Minibinder substitutions at a Stenotrophomonas fimbrial-type adhesion domain

The site on this fimbrial-type adhesion domain-containing protein from Stenotrophomonas poses a problem of mixed chemistry. Its strands and loops put valines and prolines among charged side chains, glutamines and exposed backbone, so a binder has to cover nonpolar surface while accommodating polar groups that would otherwise bond to water.

The target sequence is: MHRSTVVLMLALATANVQAQDSQPFSVSGEILPGACRVSFPDVDLGSHSATLFTGSFGTPYVDFNGTVSDCDPLVTRVAMTFDGSADADNAQLFQGVKGVGIELVRVVGSTPVPIPPGSRTQYVTAAGSYPFRARFLQSAASVGAGRVTRPITVSLSYN

The starting design, a 65-residue minibinder, is: MKFLVIIIVIMPDGSEEEIIFRLEYPDETGMTAEDVLQAVMDFQKRHYKDHPGVEVKVKVRREPN

In silico complex, binder last:
Amino acid sequence: MHRSTVVLMLALATANVQAQDSQPFSVSGEILPGACRVSFPDVDLGSHSATLFTGSFGTPYVDFNGTVSDCDPLVTRVAMTFDGSADADNAQLFQGVKGVGIELVRVVGSTPVPIPPGSRTQYVTAAGSYPFRARFLQSAASVGAGRVTRPITVSLSYN
Amino acid sequence: MKFLVIIIVIMPDGSEEEIIFRLEYPDETGMTAEDVLQAVMDFQKRHYKDHPGVEVKVKVRREPN
Repeated sequence: MHRSTVVLMLALATANVQAQDSQPFSVSGEILPGACRVSFPDVDLGSHSATLFTGSFGTPYVDFNGTVSDCDPLVTRVAMTFDGSADADNAQLFQGVKGVGIELVRVVGSTPVPIPPGSRTQYVTAAGSYPFRARFLQSAASVGAGRVTRPITVSLSYN
Repeated sequence: MKFLVIIIVIMPDGSEEEIIFRLEYPDETGMTAEDVLQAVMDFQKRHYKDHPGVEVKVKVRREPN
């Protein structure tokens, strides 16, 4: 009774056949960092006579702070994007009234860094108080009068 | 016509702040990247008359519609 060749082929067949039945697959996913809280005050630029706007006039700056707080521990840096309507005569200013835009400025140390509509900052250390200032700034020779309330939306991007 | 604008403000200590935004103009205006660069630079430089040692660089790129 000689069954040694049949037994060896069955053992090799199971090993060899299973190599073709082997299929690698991948598991993937993403762990996203959490978020921070962002808070900006309402800013009142005051009332100013249209007669002051004689060519290139700007109102005094109003200082304020934006605050980024309550960050997830995985969030170490943020970028801020400032969206709003642009002035018709100078697209680097936010919309005000005819011939008068709203200038937004971030202050870094003592240096003003202007923030045009739709701009994104570079990534900065998350969590902090960030100084800003704003004013009305003449954008055309002819100006209109009116009450101005303009929303500016601040959005955070995380790295 | 859309233009990507990068403003780089260089502080006296050599540190930099970067601001990125877009400007859009009607096609009939014939705006070039050079025109946009000059307008952005002229307005931005007005902010630094009282800040000696601050430099401003502006980069402008036309984007596809």

All structures here are computed predictions, and every outcome is calculated from the modelled interface rather than measured. Each mutant is made from the current lead, the best design up to that point.

Mutant 1. Ala39His+Gln44Phe+Tyr48Thr changes the binder's helix. Ala39 grazes target Gln92, Gln44 hydrogen-bonds to that glutamine and rests on target Pro114, and Tyr48 lies against target Pro112 and bonds to its backbone. With these substitutions, predicted binding gets much worse. The binder can no longer be placed reliably. Losing the hydrogen bonds may matter, but no single change can be blamed.

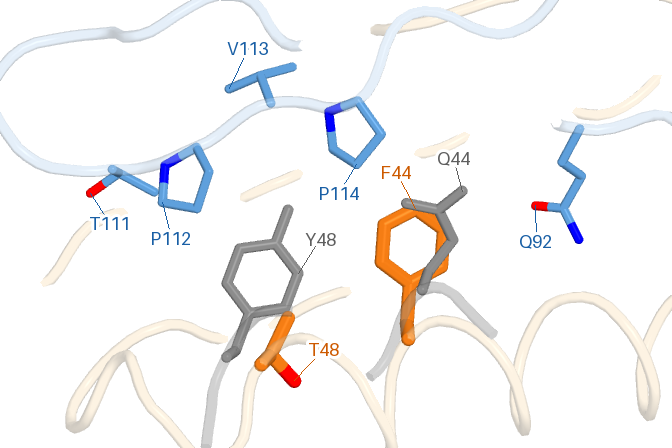
Tyr48Thr and Gln44Phe on the earlier design's pose, with old side chains gray, new ones orange and target residues, including Gln92, Pro112 and Pro114, blue. Throughout, dashed lines are the polar contacts of just the one model drawn; only those that persist from model to model count as bonds in the text.

Mutant 2. Met11Tyr+Glu17Arg+Ile20Tyr alters the binder's strands. Met11 touches target Val108 and Thr111, and Ile20 pairs its backbone with target Arg120. Glu17 forms a salt bridge with target Arg106 and also reaches Val108, Val113 and Gln122. Relative to the current lead, the modelled interaction is far weaker, with no dependable pose. An arginine facing Arg106 could be repelled, although the tyrosines may contribute too.

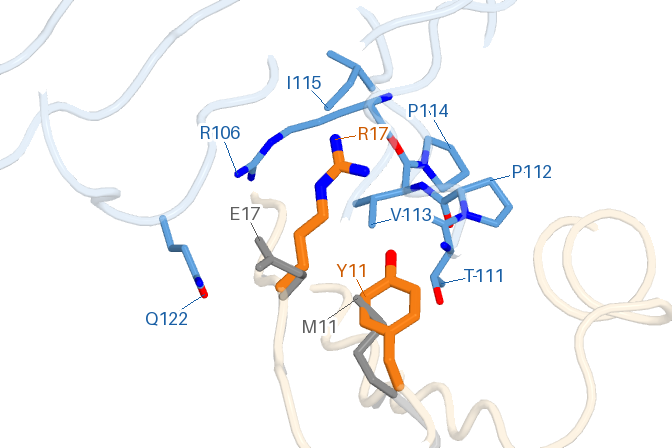
Glu17Arg and Met11Tyr on the earlier design's pose, near target Arg106, Thr111, Val113 and Gln122.

Mutant 3. Ile19Phe replaces a side chain on the binder's second strand that sits against target Val113 and Thr121. The predicted consequence is greatly weakened binding. No convincing complex forms, which suggests that this space suits a branched aliphatic group and cannot take a bulky ring.

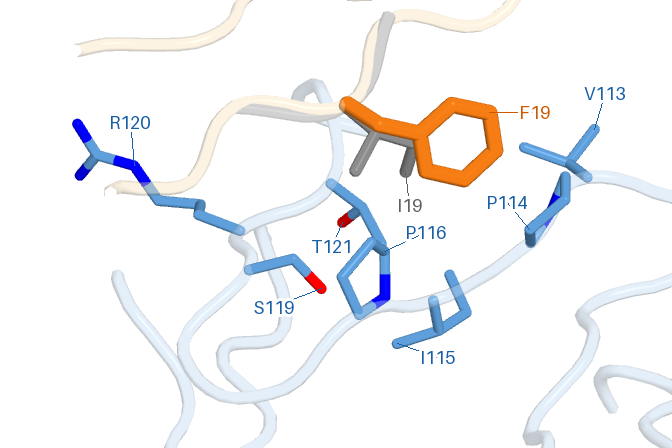
Ile19Phe on the earlier design's pose, near target Val113, Pro116 and Thr121.

Mutant 4. His51Tyr changes a binder loop residue that leans on target Pro112. The mutant is expected to associate about as readily as the current lead, and is not kept. Tyrosine meets the same proline, so either flat ring apparently serves.

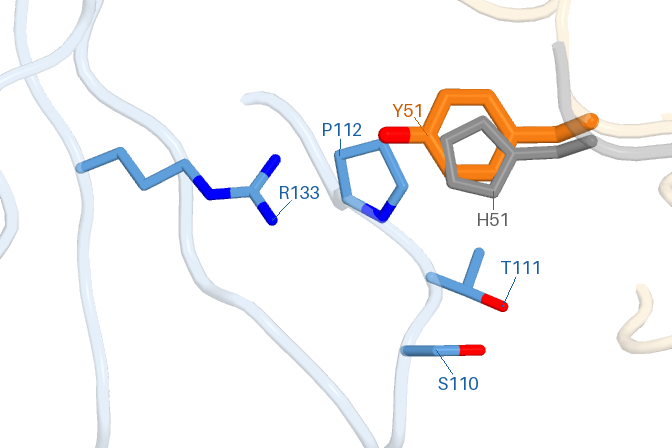
His51Tyr with target Ser110, Thr111, Pro112 and Arg133.

Mutant 5. His51Met puts a flexible chain in place of that same ring beside target Pro112. It is a large predicted loss for binding, and the binder's placement becomes uncertain. Since tyrosine is tolerated, I infer that the position favors an aromatic face, a common partner for proline.

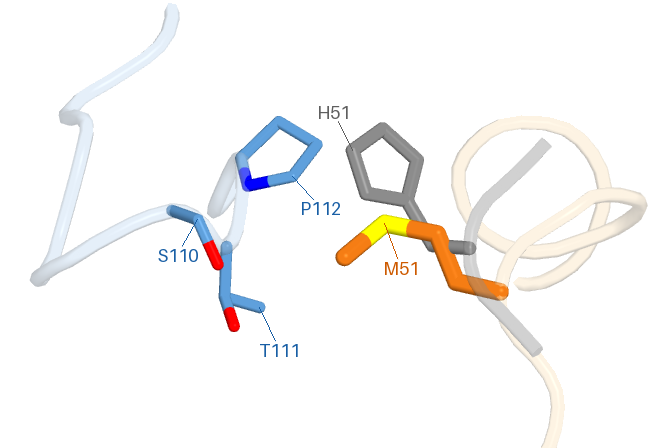
His51Met with target Ser110, Thr111 and Pro112.

Mutant 6. Glu16Ile+Glu18Pro+Gln44Glu replaces two binder glutamates that make backbone hydrogen bonds with target Gln122, plus the glutamine contacting target Gln92 and Pro114. This binder is computed to be far looser than the current lead, and has no trustworthy pose. Proline lacks an amide hydrogen and could disrupt strand pairing, but its effect is not isolated.

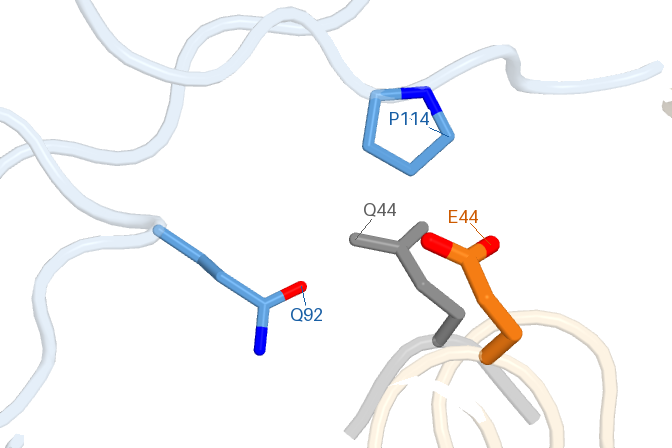
Gln44Glu on the earlier design's pose, with target Gln92 and Pro114.

Mutant 7. His47Phe changes a binder helix residue that hydrogen-bonds to target Glu103 and lies against it and Pro114. Here predicted binding gets better, and the mutant becomes the current lead. Phe47 gives up the hydrogen bond but covers target Glu103, Val105, Pro112 and Pro114, and the broader nonpolar burial probably accounts for the gain. Other binder residues adjust. Ile19 shifts from target Thr121 to Pro114 and Pro116, Tyr48 takes over from Gln44 at Pro114, and Glu18 loses its backbone pairing with target Gln122.

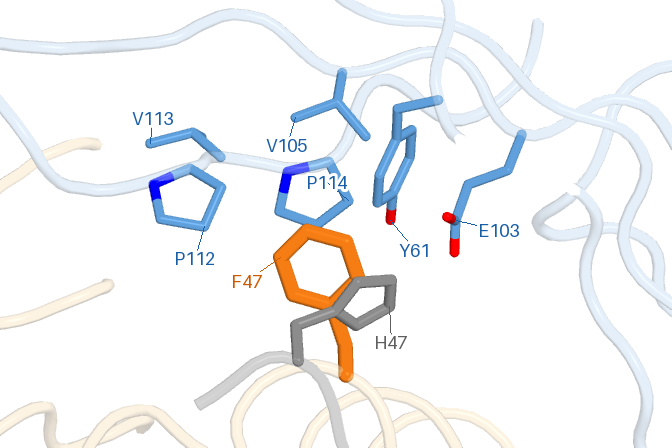
His47Phe with target Glu103, Val105, Pro112 and Pro114.

Mutant 8. Ile19Trp+Gln44Ser+Phe47Val enlarges the binder residue over target Val113, Pro114 and Pro116, shortens the one bonded to target Gln92, and removes the new ring. Against the current lead, the predicted interaction is much weaker. With no reliable pose, I can only suggest crowding at position 19, as with phenylalanine, and lost coverage along the helix.

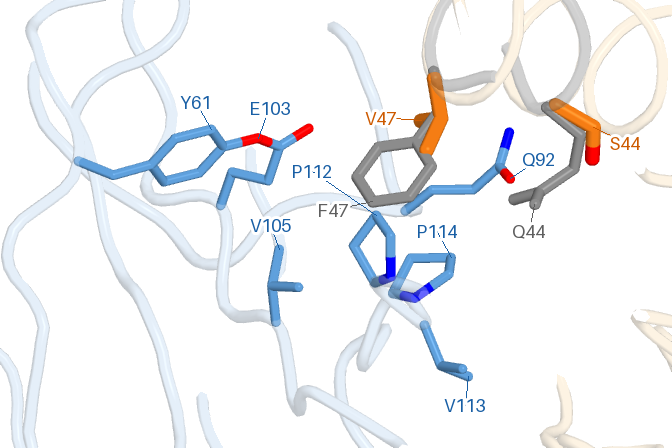
Phe47Val and Gln44Ser on the earlier design's pose, near target Gln92, Glu103, Val105 and Pro114.

Mutant 9. Phe47Gly removes the binder side chain spanning target Glu103, Val105, Pro112 and Pro114. The computed result is sharply weakened binding, without a well-defined complex. Glycine would leave that patch bare and may also destabilize the helix.

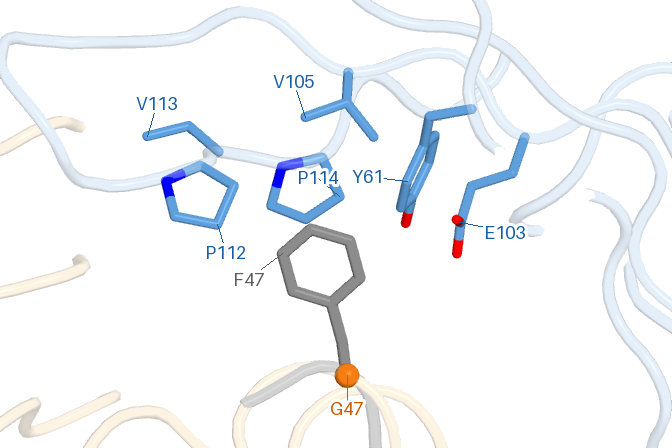
Phe47Gly on the earlier design's pose, near target Glu103, Val105, Pro112 and Pro114.

Mutant 10. Phe21Val shrinks a binder strand residue touching target Gln92, Pro116 and Ser119. The mutant is predicted to associate less readily than the current lead. Valine keeps Pro116 and Ser119 and adds target Gly118, but no longer reaches Gln92. Binder Glu18 regains its pairing with target Gln122, while Ile19 leaves the target's prolines and Phe43 leaves target Leu137. The larger ring may help seat its neighbors.

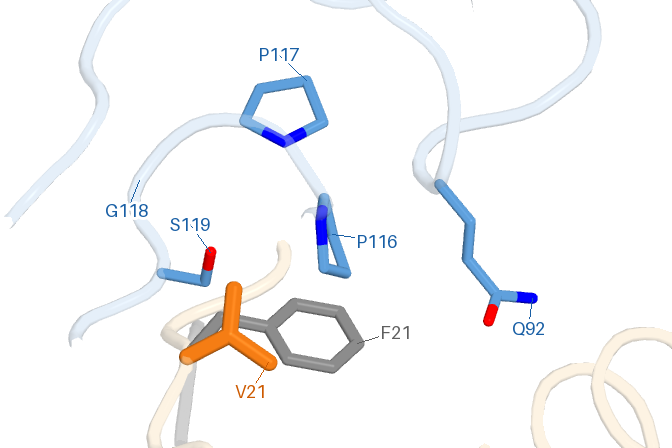
Phe21Val with target Gln92, Pro116, Gly118 and Ser119.

Mutant 11. Met11Leu changes the residue on the binder's first strand that meets target Val108 and Thr111. It is a predicted gain for binding, and joins Phe47 in the current lead. Leucine has the same partners, so the contacts do not explain the improvement. Perhaps its less flexible chain pays less to be held still.

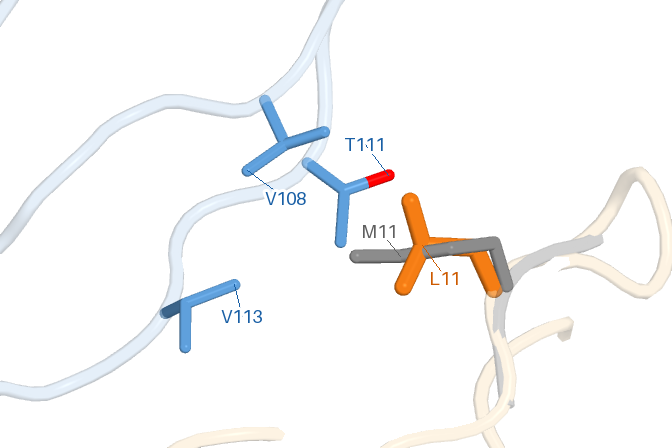
Met11Leu with target Val108, Thr111 and Val113.

Mutant 12. Glu18Ile replaces a binder glutamate that now only brushes target Arg106, Arg120 and Thr121. The modelled binding is looser than the current lead's. Ile18 makes backbone hydrogen bonds with target Gln122, which would ordinarily seem helpful, so its contacts leave the loss unexplained.

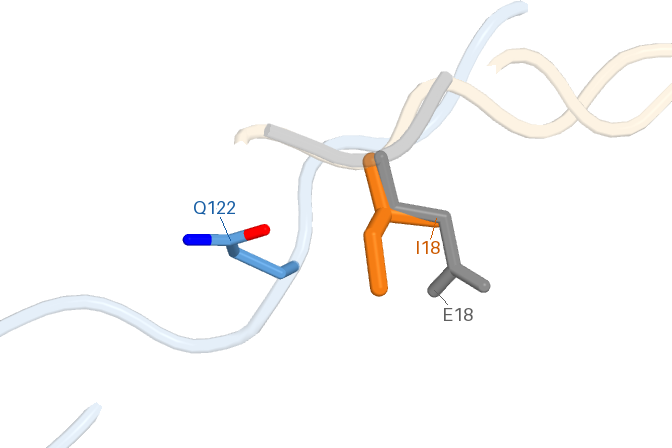
Glu18Ile with target Gln122.

Mutant 13. Glu17Val+Ala39Ser+Asp50Asn spans the binder's strand, helix and loop. Glu17 forms its salt bridge with target Arg106 and lies along Val108 and Val113, Ala39 has a backbone hydrogen bond with target Gln92, and Asp50 has no lasting partner. With this combination, predicted binding gets better, and all three substitutions enter the current lead. Val17 keeps the same neighbors without the salt bridge, Ser39 adds a hydrogen bond to Gln92, and Asn50 still makes no steady contact. Binder Val9 now reaches target Val113, and Glu18 and Ile19 engage target Thr121, while Ile19 leaves the prolines and Phe21 leaves Gln92. Valine may better match the target's valines, or the serine hydroxyl may help, but the credit cannot be assigned.

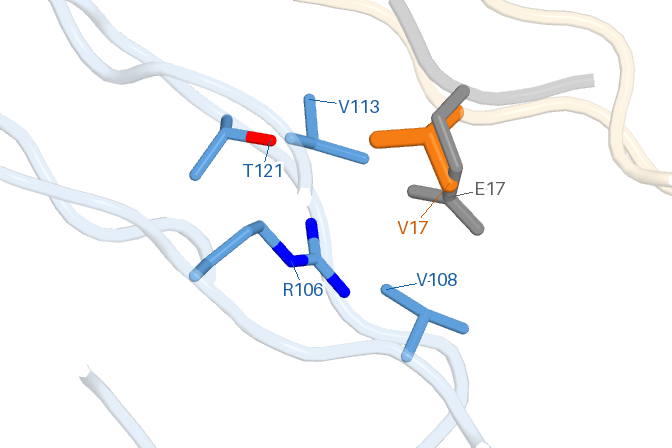
Glu17Val with target Arg106, Val108, Val113 and Thr121.

Mutant 14. His51Tyr is made in this new background, where the binder's histidine still rests on target Pro112. Relative to the current lead, the computed interaction is neither appreciably stronger nor weaker, so histidine stays. Tyrosine again preserves the proline contact, consistent with the rings being interchangeable.

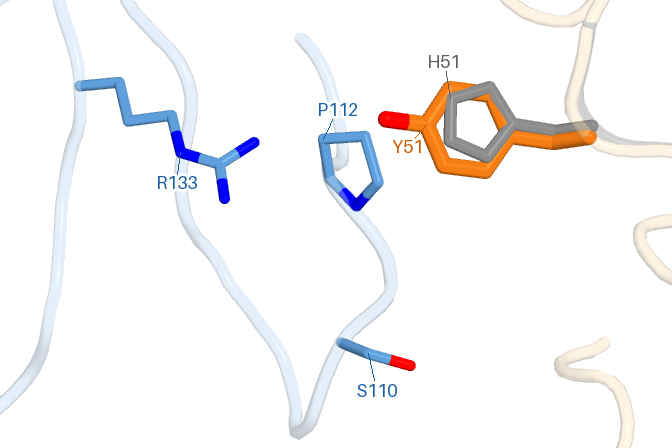
His51Tyr with target Ser110, Pro112 and Arg133.

Mutant 15. Glu18Ile now replaces a binder residue that has a backbone hydrogen bond with target Thr121. The predicted consequence is greatly weakened binding. Ile18 instead bonds to and lies against target Gln122. Some contacts appear elsewhere, but binder Val9, Val17 and Ile19 lose target Val113, Arg106 and Thr121, respectively. The strand may be settling less favorably in this background.

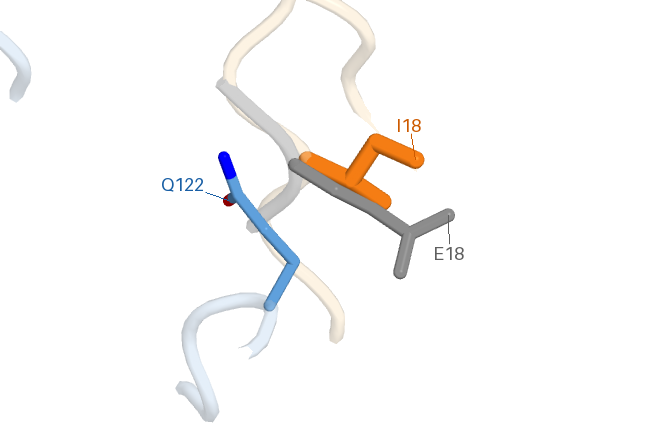
Glu18Ile beside target Gln122.

Mutant 16. Ile8Thr+Glu18Ile+Glu34Lys combines that substitution beside target Thr121 with changes at two binder positions lacking persistent target contact. The mutant is expected to associate less readily than the current lead. Thr8 and Lys34 find no partners, and Ile18 only skims target Arg120, Thr121 and Gln122. Given its behavior alone, Glu18Ile is the likeliest cause.

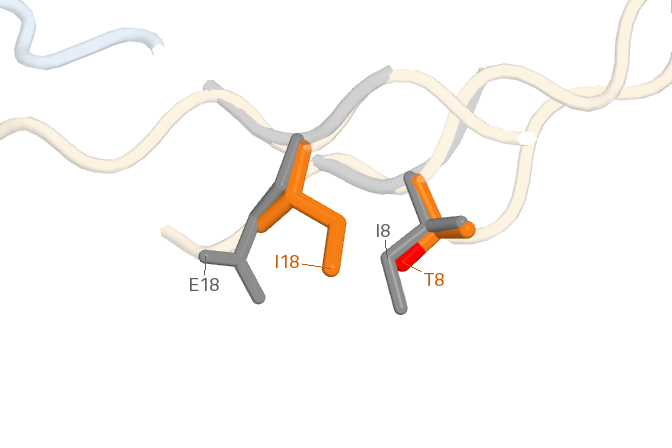
Glu18Ile and Ile8Thr, with no target residue close enough to draw.

Mutant 17. Ile8Thr alone changes a position on the binder's first strand that has no steady hold on the target. It is essentially binding-neutral in the prediction, and is not kept. Threonine likewise stays out of the interface, which probably explains the indifference.

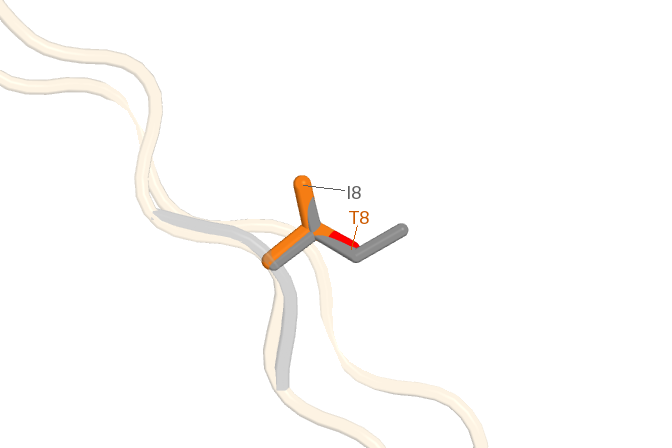
Ile8Thr, with no target residue near enough to show.

Mutant 18. Ile8Thr+Glu18Ile+His51Tyr changes that noncontacting position together with the binder residues at target Thr121 and Pro112. Predicted binding is on par with the current lead, which stays unchanged. Tyr51 keeps the proline contact, and this time Ile18 retains the backbone bond to Thr121. That bond may matter more than the side chain, although the contacts do not reveal why it survives here.

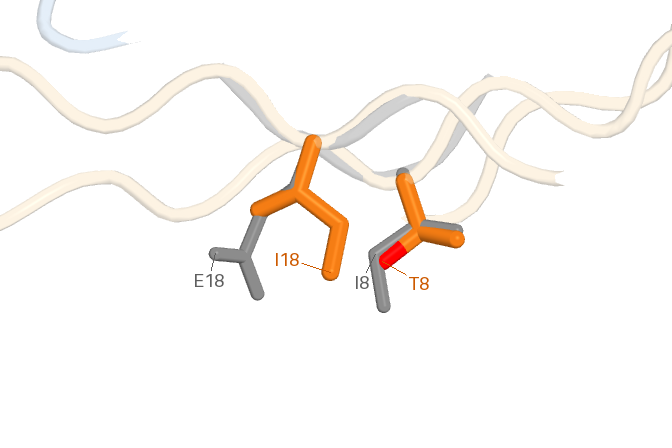
Glu18Ile and Ile8Thr, without any target residue close enough to appear.

The best design overall is mutant 13, which carries Met11Leu+Glu17Val+Ala39Ser+His47Phe+Asp50Asn. It is predicted to bind far better than the starting design, through a confidently modelled interface.

Its sequence is: MKFLVIIIVILPDGSEVEIIFRLEYPDETGMTAEDVLQSVMDFQKRFYKNHPGVEVKVKVRREPN

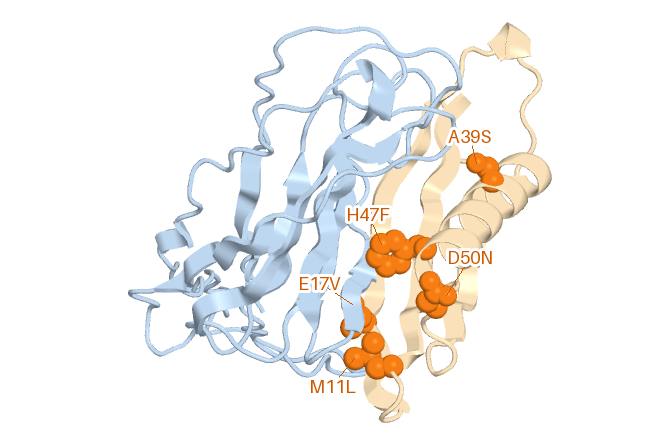
The whole final complex, with the target pale blue, the binder pale orange and side chains that differ from the start as orange spheres.

The predictions favor a binder that covers the target's valines and prolines with nonpolar side chains of fitting size. The clearest cases are phenylalanine at binder position 47, over target Val105, Pro112 and Pro114, and leucine at 11, against Val108 and Thr111. They also favor isoleucine at 19, phenylalanine over valine at 21, and histidine or tyrosine at 51. Valine at 17 and serine at 39 are supported only as a group with Asn50.

Polar contacts frame this surface. Binder Glu18 and Ile20 make backbone hydrogen bonds with target Thr121 and Arg120, Ser39 bonds to target Gln92, and Tyr48 bonds to the backbone of target Pro112. Binder Phe43, never varied, covers the target loop around Gln92.

The predictions argue against bulky rings at binder position 19, small residues at 47 and methionine at 51. Isoleucine at 18 is at best neutral and usually costly. Arginine at 17, proline at 18 and replacements for Gln44 or Tyr48 also deserve caution, although they fare poorly in combinations and are never tested alone.